Q: The target is probable 26S proteasome non-ATPase regulatory subunit 9 from Caenorhabditis elegans: MDHHSKAKELLQQRDELDGKIKELMLVLETNNSTMDSPLLDAEGYPLNTIDVYAVRHARHDLICLRNDRAALTEKIVVEMENENKEVSGQTATSEEKPVHRTSNEPFVKISSVVELSPADIGGFRKDDLIIQYGNLHHGNFNDMQEVAQITKQSEDKIIRVTVIRENRPVRLEICPKKWSGPGLLGCNIVPISGANV

The starting nanobody, numbered sequentially like the target, is: ELQLVESGGGLVQAGGSLTVSCAASGFTFPPIGMGWSRQAPGKERELVAGISRRGNTNYADTVKGRFTISRDNAKNTLYLQMNSLKPEDTAMYYCARVEYNSRLRRFIAYWGQGTQVTVSG

The predicted pose of the binder on its target:
């Protein structure tokens, strides 16, 4: 994909993020809240006039999506700068990206999801069968460390995931991030293997 | 089918009053929050009144003391009572609802088509 087409695709992705950010801001606004407004009363108890769980959830998602938006903006600037170099007569390089087709065959399964974790917020459910995790699929999956590595490398960034849920494909966008629990997601992912009954 | 339908807009003279309503249909769970946003020509949409699931209300500074948001759960209807209307209140008024979609495990906002409020004078 040339630099002009890459920049256009990234702009579309940023527009999609802006839409999701606006939905999350509506959660805060309808609950009389901001990113840093108090969620406890003067006596240290959770406020009972608003949906504190929803506000905490939206705040966590907003941090992730705003970081992704900033990264996309940086990539857009880089692609536009590279387009200018190609227009100025620098040698054009048409680099073909490898195309990884997702397999429809599951390779890992979600065995549990902690409530309000990044995995829960991202839409994982118990018993989801993952057919795509970023660029991983059944055809190129070797072990669980690849899932862990993609997760760690994607801290505060969106991973596109496809699962089979109730025999239907569902596309999810998850954002690994630091949260009040262990790890970056708050779920257990186990391999699907006929050898390990 | 999930729908939000606004009604009650119209033309009113400055200083007058108007109530707009929003009928919700197809929703099975309580919302996380609801509200009224407005958009004047050439301006961005802004939330003017919000109400949480627990009933806590909030208002933009420009409408405080003049507008009142309320909700009738039995009728699945959201209201905005607008008093002491000014020409600058002229806008398309949109009903907004946000809920958590448990299947997709994310928040989703729903919007109505809007009802026009025009304040003359």
């Amino acid at each position: 994909m040339d630099h002009h087409s890459k920049a256009k695709e990234l702009l579309q992705q940023r527009d999609e993020l802006d839409g999701k950010i606006k939905e999350l801001m509506l959660v805060l606004e309808t609950n009389n809240s901001t990113m840093d407004s108090p969620l406890l009363d003067a006596e240290g108890y959770p406020l009972n006039t608003i949906d504190v769980y929803a506000v905490r959830h939206a705040r966590h998602d907003l941090i992730c999506l705003r970081n992704d938006r900033a990264a996309l903006t940086e990539k857009i600037v880089v692609e536009m700068e590279n387009e200018n170099k190609e227009v100025s007569g620098q040698t054009a390089t048409s680099e073909e990206k490898p195309v990884h087709r997702t397999s429809n065959e599951p390779f890992v399964k979600i065995s549990s999801v902690v409530e309000l974790s990044p995995a829960d917020i991202g839409g994982f459910r118990k018993d989801d069968l993952i057919i795509q995790y970023g660029n991983l699929h059944h055809g190129n999956f070797n072990d669980m460390q690849e899932v862990a590595q993609i997760t760690k490398q994607s801290e505060d960034k969106i991973i596109r995931v496809t699962v089979i849920r109730e025999n239907r494909p569902v596309r999810l966008e998850i954002c690994p991030k630091k949260w009040s629990g262990p790890g970056l997601l708050g779920c257990n992912i186990v391999p699907i293997s006929g050898a390990n009954v | 089918e999930l729908q939000l339908v606004e009604s009650g807009g119209g033309l009113v003279q400055a200083g007058g009053s108007l109530t707009v309503s929003c009928a919700a249909s197809g929703f099975t769970f309580p919302p996380i929050g609801m509200g009224w946003s407005r958009q004047a020509p050439g301006k961005e949409r802004e939330l003017v009144a919000g109400i949480s699931r627990r009933g806590n209300t909030n208002y933009a500074d420009t409408v405080k003391g003049r507008f009142t948001i309320s909700r009738d759960n039995a009728k699945n209807t959201l209201y905005l009572q607008m008093n002491s209307l000014k020409p600058e209140d002229t806008a398309m008024y949109y009903c907004a609802r946000v809920e958590y979609n448990s299947r997709l495990r994310r928040f989703i906002a729903y919007w109505g088509q809007g009802t026009q409020v025009t304040v003359s004078g």

A: All structures and outcomes here are computed predictions, untested by experiment.

Q: What happens with binder edits Ile51 to Gln, Arg53 to Lys and Arg103 to Gln?

A: Ile51 grazes target Thr30, Arg53 forms a salt bridge with target Asp51, and Arg103 has no steady contact. The variant ranks level with the start, which remains the template, the best design so far. Lys53 keeps the positive charge and the bridge.

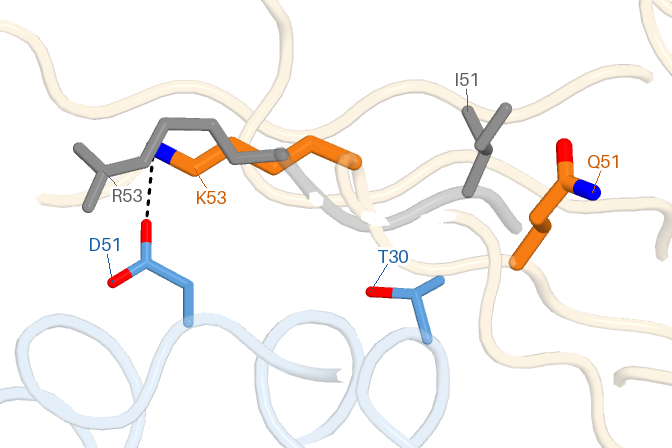
Arg53 to Lys and Ile51 to Gln near target Thr30 and Asp51, with old side chains gray, new ones orange and target residues blue. Here and below, any dashes link polar atoms that lie close in one sampled model; only those that persist from model to model count as bonds in the text.

Q: What about Ala109 to Tyr?

A: This CDR3 alanine rests against target Glu23 and hydrogen-bonds to it through its backbone. Tyrosine ranks far lower. No reliable pose emerges, possibly because the ring needs more room than this spot offers.

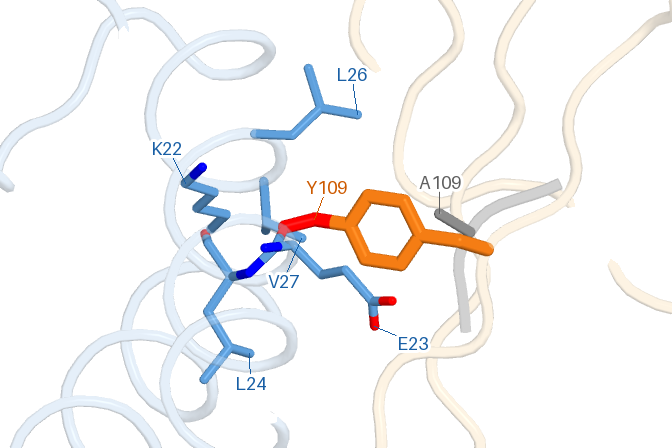
Ala109 to Tyr beside target Lys22, Glu23 and Leu26.

Q: And Gly33 to Thr, Arg103 to Glu and Ala109 to Arg?

A: Gly33 in CDR1 brushes target Thr30 and Asn31, Arg103 has no partner, and Ala109 holds target Glu23. The combination is predicted to be very harmful. The binder's placement becomes uncertain; crowding at its position 33 or 109 is plausible.

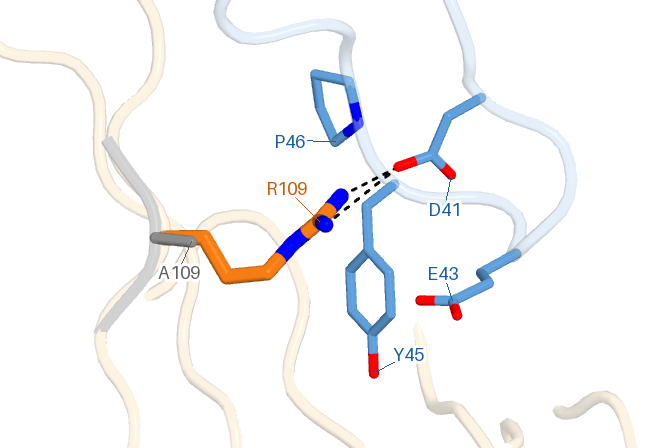
Ala109 to Arg with target Asp41, Glu43, Tyr45 and Pro46.

Q: How do Gly33 to Tyr, Arg105 to Glu and Arg106 to Gln fare?

A: Gly33 lies by target Thr30, while Arg105 and Arg106 sit near like charges, target Arg125 and Lys20 respectively. This variant ranks far lower, with no dependable pose. Any relief of repulsion may be outweighed by a bulky ring replacing glycine.

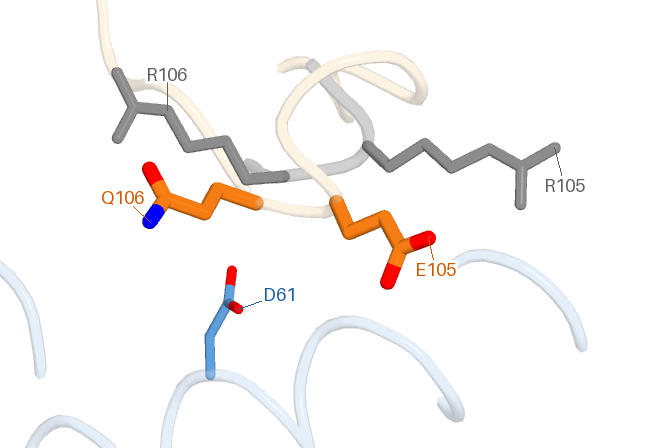
Arg105 to Glu and Arg106 to Gln with target Asp61.

Q: What does Gly50 to Gln do alone?

A: Gly50 in CDR2 just reaches target Thr30. The edit is predicted to be very harmful. No trustworthy contacts are left to read, but glutamine may not fit, or may disturb a backbone shape that glycine allows.

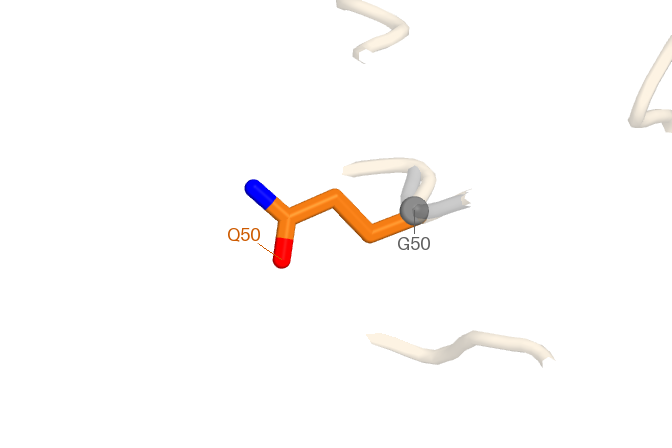
Gly50 to Gln, with no target residue close enough to draw.

Q: What about Asn58 to Lys, Ser102 to Asp and Arg105 to Thr?

A: Asn58 hydrogen-bonds to the backbone of target Glu29 and touches target Asn32. Ser102 has no steady partner, and Arg105 leans on target Arg125. Together the edits rank far lower. The pose is unresolved, so loss of the asparagine's bond is only a possible cause.

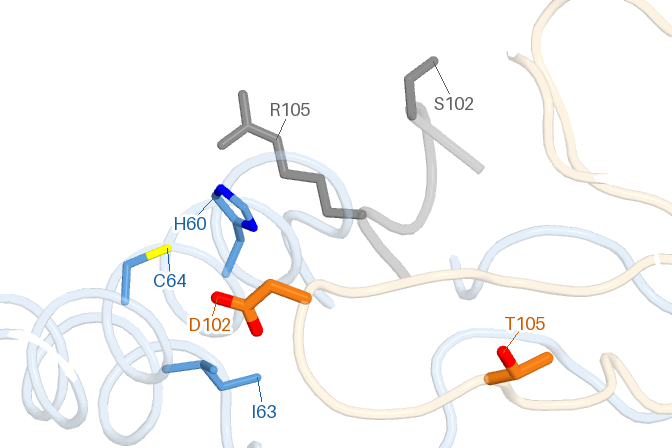
Arg105 to Thr and Ser102 to Asp with target His60, Ile63 and Cys64.

Q: And Arg54 to Asn, Leu104 to Thr and Arg105 to Gly?

A: Arg54 lies along target loop residues Thr49 and Ile50, Leu104 makes no lasting contact, and Arg105 meets target Arg125. The variant ranks lower. Asn54 bonds to the target backbone at Asn48 and Ile50, but binder Ala96 leaves target Leu26 and binder Ala109 loses its bond to target Glu23. Those losses along the helix may outweigh the gains.

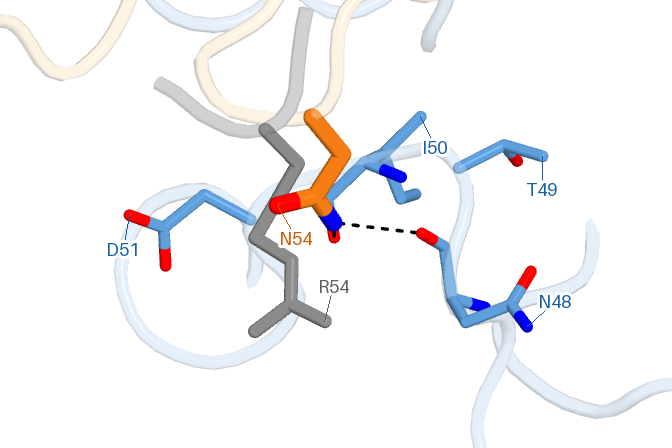
Arg54 to Asn beside target Asn48, Thr49 and Ile50.

Q: How does Arg106 to Asp compare?

A: Arg106 sits near the like charge of target Lys20. Reversing it is predicted to be harmless, and the template stays. Asp106 forms a salt bridge with that lysine but approaches negative target Asp61, and binder Ala109 loses its backbone bond, so the effects may cancel.

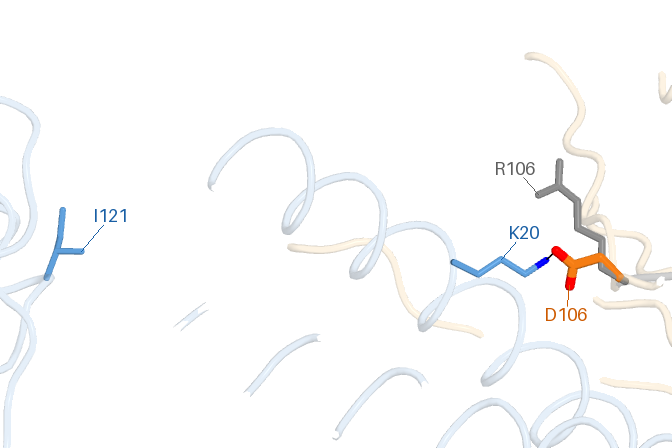
Arg106 to Asp with target Lys20 and Ile121.

Q: And Arg54 to Lys?

A: Arg54 in CDR2 rests on target Thr49 and Ile50. Lysine ranks higher and enters the template. It touches the same residues with the same charge, so the contacts do not explain the gain.

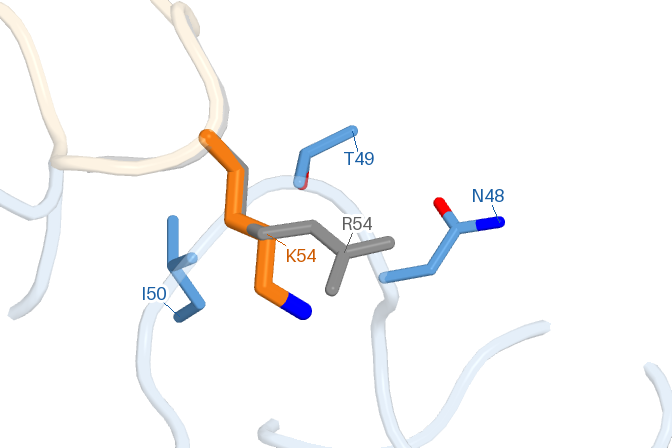
Arg54 to Lys beside target Asn48, Thr49 and Ile50.

Q: What comes of Ile32 to Val, Ser52 to Asn and Asn56 to Ser?

A: Ile32 touches target Ala54, and its backbone bonds to target Asn31. Ser52 bonds to the target backbone at Thr30 and Thr49, and Asn56 rests on the latter. The ranking is about unchanged, so none is kept. Asn52 bonds to target Asn31 and Ser56 to the backbone of target Thr49, perhaps offsetting the looser contact of the shorter Val32.

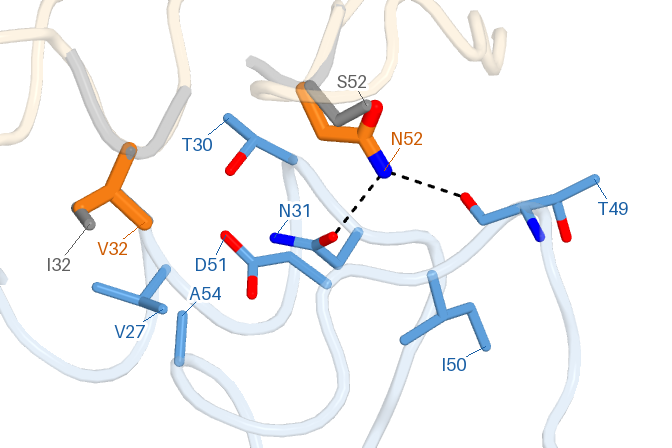
Ser52 to Asn and Ile32 to Val near target Asn31, Thr49 and Ala54.

Q: What about Arg53 to Ser, Val98 to Ile and Phe107 to His?

A: Arg53 pairs with target Asp51, Val98 covers target Leu26 and Val27, and Phe107 nestles among target Leu24, Val27, Ala54, His57 and Ala58. The set ranks far lower. Ser53 gives up the salt bridge, Ile98 adds target Thr30, and His107 retains only target Leu24 and Val27. A polar ring probably suits this largely hydrophobic patch poorly, though that edit is not isolated.

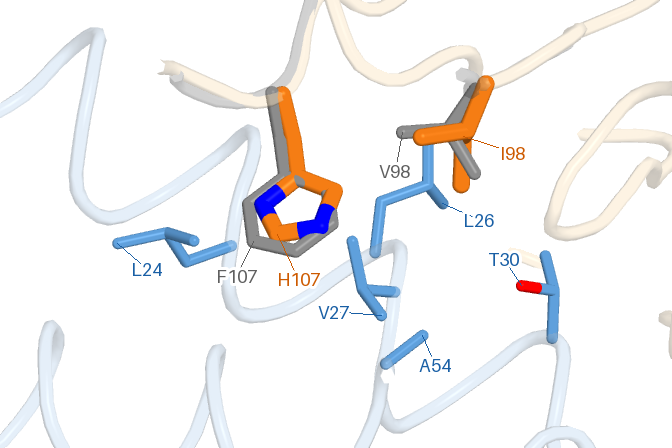
Phe107 to His and Val98 to Ile near target Leu24, Leu26 and Val27.

Q: And Lys54 to Phe, Phe107 to Leu and Ile108 to Lys?

A: Lys54 lies on target Thr49 and Ile50, Phe107 fills that patch, and Ile108 skims target Glu23. These edits are predicted to be harmless, but are not carried forward. Phe54 stays on the loop, Lys108 forms a salt bridge with target Glu23, and Leu107 keeps most of the ring's contacts, suggesting that hydrophobic bulk matters more than aromaticity.

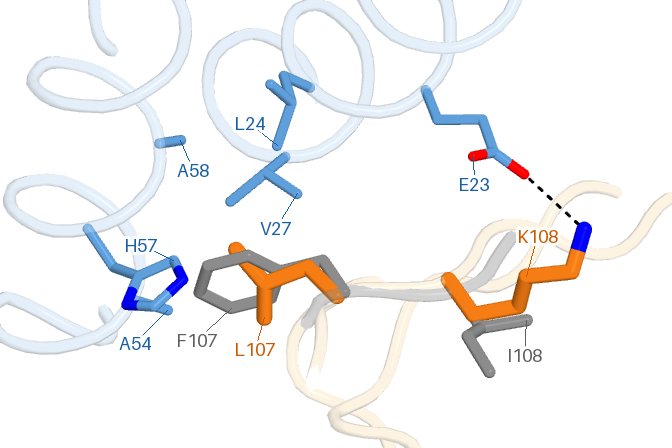
Phe107 to Leu and Ile108 to Lys near target Glu23, Leu24, Val27 and His57.

Q: What does Ser52 to Asn do alone?

A: Ser52 touches target Asn31 and bonds to target Thr30 and Thr49. The variant ranks alongside the template, which stays. Asn52 trades the Thr30 bond for one to target Asn31, while binder Ile32 loses its own bond there, apparently an even exchange overall.

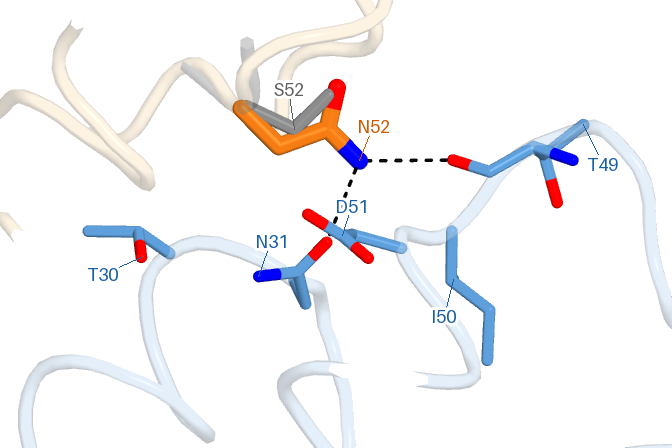
Ser52 to Asn beside target Thr30, Asn31 and Thr49.

Q: How about Ile32 to Arg, Lys54 to Thr and Asn56 to Leu?

A: Ile32 meets target Asn31 and Ala54, and the other two rest on the target loop around Thr49. The prediction is that they are very harmful together. No convincing pose remains; a long, charged arginine may fit badly against target Ala54, but any of the edits could contribute.

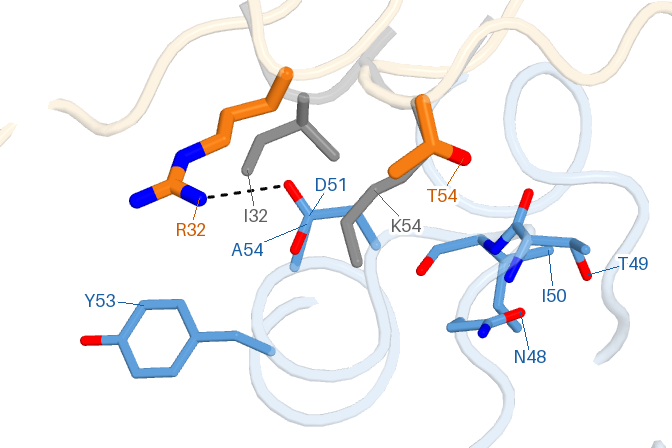
Ile32 to Arg and Lys54 to Thr with target Thr49, Ile50 and Ala54.

Q: And Ile32 to Val, Ser52 to Asn and Arg53 to Ser?

A: Ile32 and Ser52 both contact target Asn31, and Arg53 pairs with target Asp51. This variant ranks lower. Val32 still touches target Ala54, Asn52 bonds to target Asn31, and Ser53 replaces the salt bridge with a hydrogen bond. Shortening binder positions 32 and 53 together may be the cost.

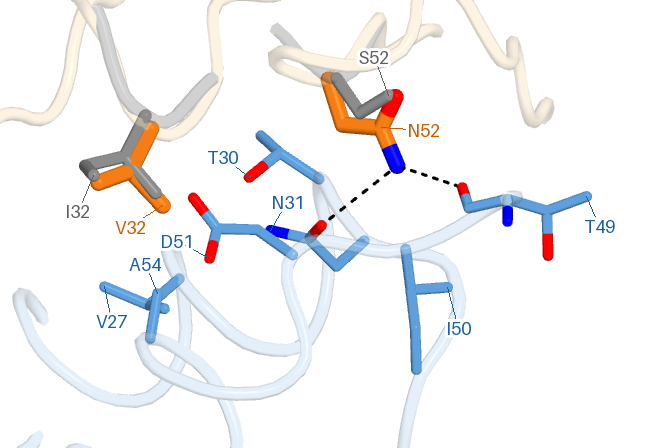
Ser52 to Asn and Ile32 to Val near target Asn31, Asp51 and Ala54.

Q: What about Phe29 to Glu, Ser52 to Asn and Arg53 to Ser?

A: Phe29 in CDR1 has no steady target contact, Ser52 bonds to target Thr30 and Thr49, and Arg53 pairs with target Asp51. The combination is predicted to be helpful, and all three join the template. Asn52 bonds to target Asn31 and binder Asn58 to the backbone of target Thr30, while Ser53 hardly reaches target Asp51. Unlike the previous variant, this binder has Glu29 and keeps Ile32. Either could matter, although the glutamate makes no lasting contact to explain it.

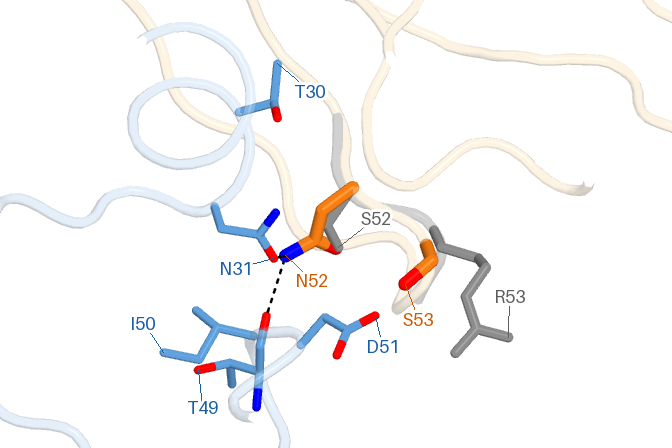
Ser52 to Asn and Arg53 to Ser near target Thr30, Asn31 and Asp51.

Q: How does Ala109 to Ser fare?

A: Ala109 still sits against target Glu23. Serine is predicted to be harmless, leaving the template as it is. It seems small enough to fit and adds a hydrogen bond to that glutamate, though binder Trp111 loses contact with target Leu26.

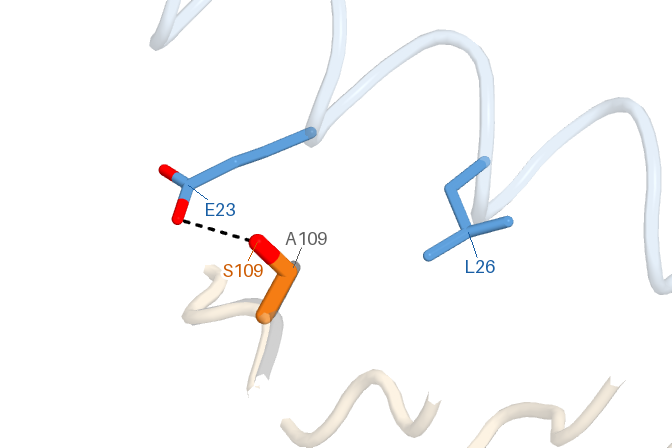
Ala109 to Ser beside target Glu23 and Leu26.

Q: And Asn52 to Asp, Tyr100 to His and Arg105 to Lys?

A: Asn52 bonds to target Asn31 and Thr49, Tyr100 leans on target His57, and Arg105 now has no steady partner. The result ranks far lower. Asp52 loses those bonds, His100 only grazes target His57, and binder Lys54 leaves the target loop. Aspartate lacks the amide's hydrogen-bond donor, which may be part of the cause.

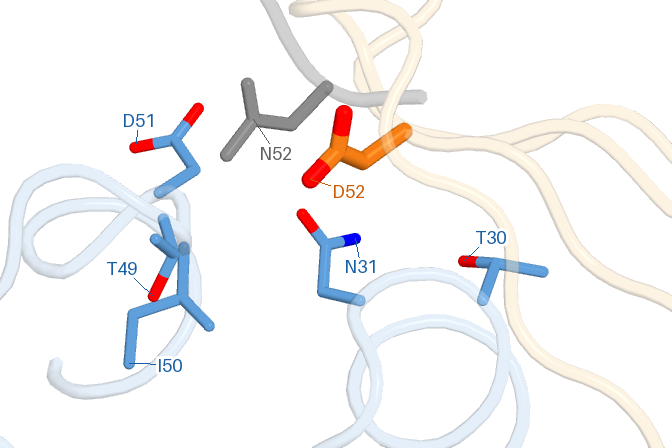
Asn52 to Asp near target Asn31, Thr49 and Asp51.

Q: What about Met34 to Gln, Asn56 to Ser and Ile108 to Val?

A: Met34 brushes target Thr30, Asn56 rests on target Thr49, and Ile108 skims target Glu23. The variant ranks slightly higher and becomes the template. Gln34 and Val108 remain marginal contacts, while Ser56 adds a bond to the backbone of target Thr49, a possible but unisolated source of the gain.

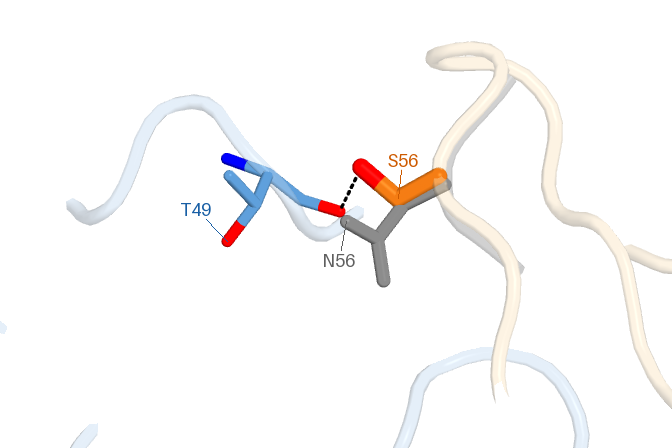
Asn56 to Ser beside target Thr49.

Q: Which design ranks highest overall?

A: The one carrying Phe29 to Glu, Met34 to Gln, Ser52 to Asn, Arg53 to Ser, Arg54 to Lys, Asn56 to Ser and Ile108 to Val. It ranks far higher than the start, with moderate confidence in its predicted interface: ELQLVESGGGLVQAGGSLTVSCAASGFTEPPIGQGWSRQAPGKERELVAGINSKGSTNYADTVKGRFTISRDNAKNTLYLQMNSLKPEDTAMYYCARVEYNSRLRRFVAYWGQGTQVTVSG

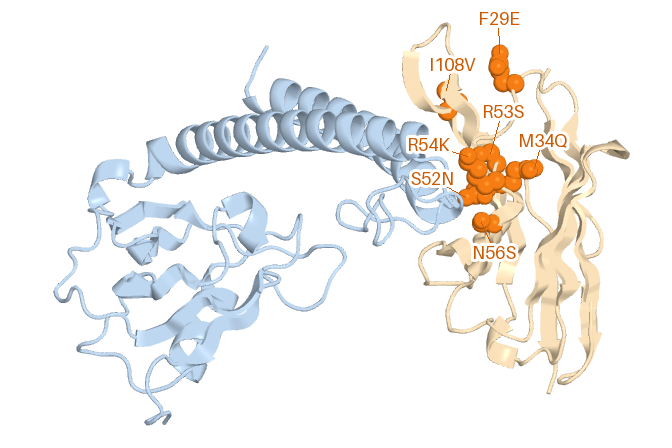
The whole complex, with the target pale blue, the binder pale orange and side chains that differ from the start as orange spheres.

Q: What does this target want from a binder?

A: The predictions favor hydrophobic cover for the target's helices. Binder Phe107, or perhaps leucine, fills the patch around target Leu24, Val27 and Ala58. Binder Ala96, Val98 and Trp111 cover target Leu26, while binder Ile32 and Tyr100 meet target Ala54 and His57.

In CDR2 they favor neutral hydrogen-bonding residues, Asn52, Ser56 and Asn58, facing target Thr30, Asn31 and Thr49, and lysine over arginine at binder position 54. The salt bridge to target Asp51 appears dispensable in some combinations.

They also favor keeping binder positions 50 and 109 small, and probably 33. Less certainly, since these edits come in groups, they disfavor charged residues at binder positions 32, 52 and 58, and histidine at 100 or 107.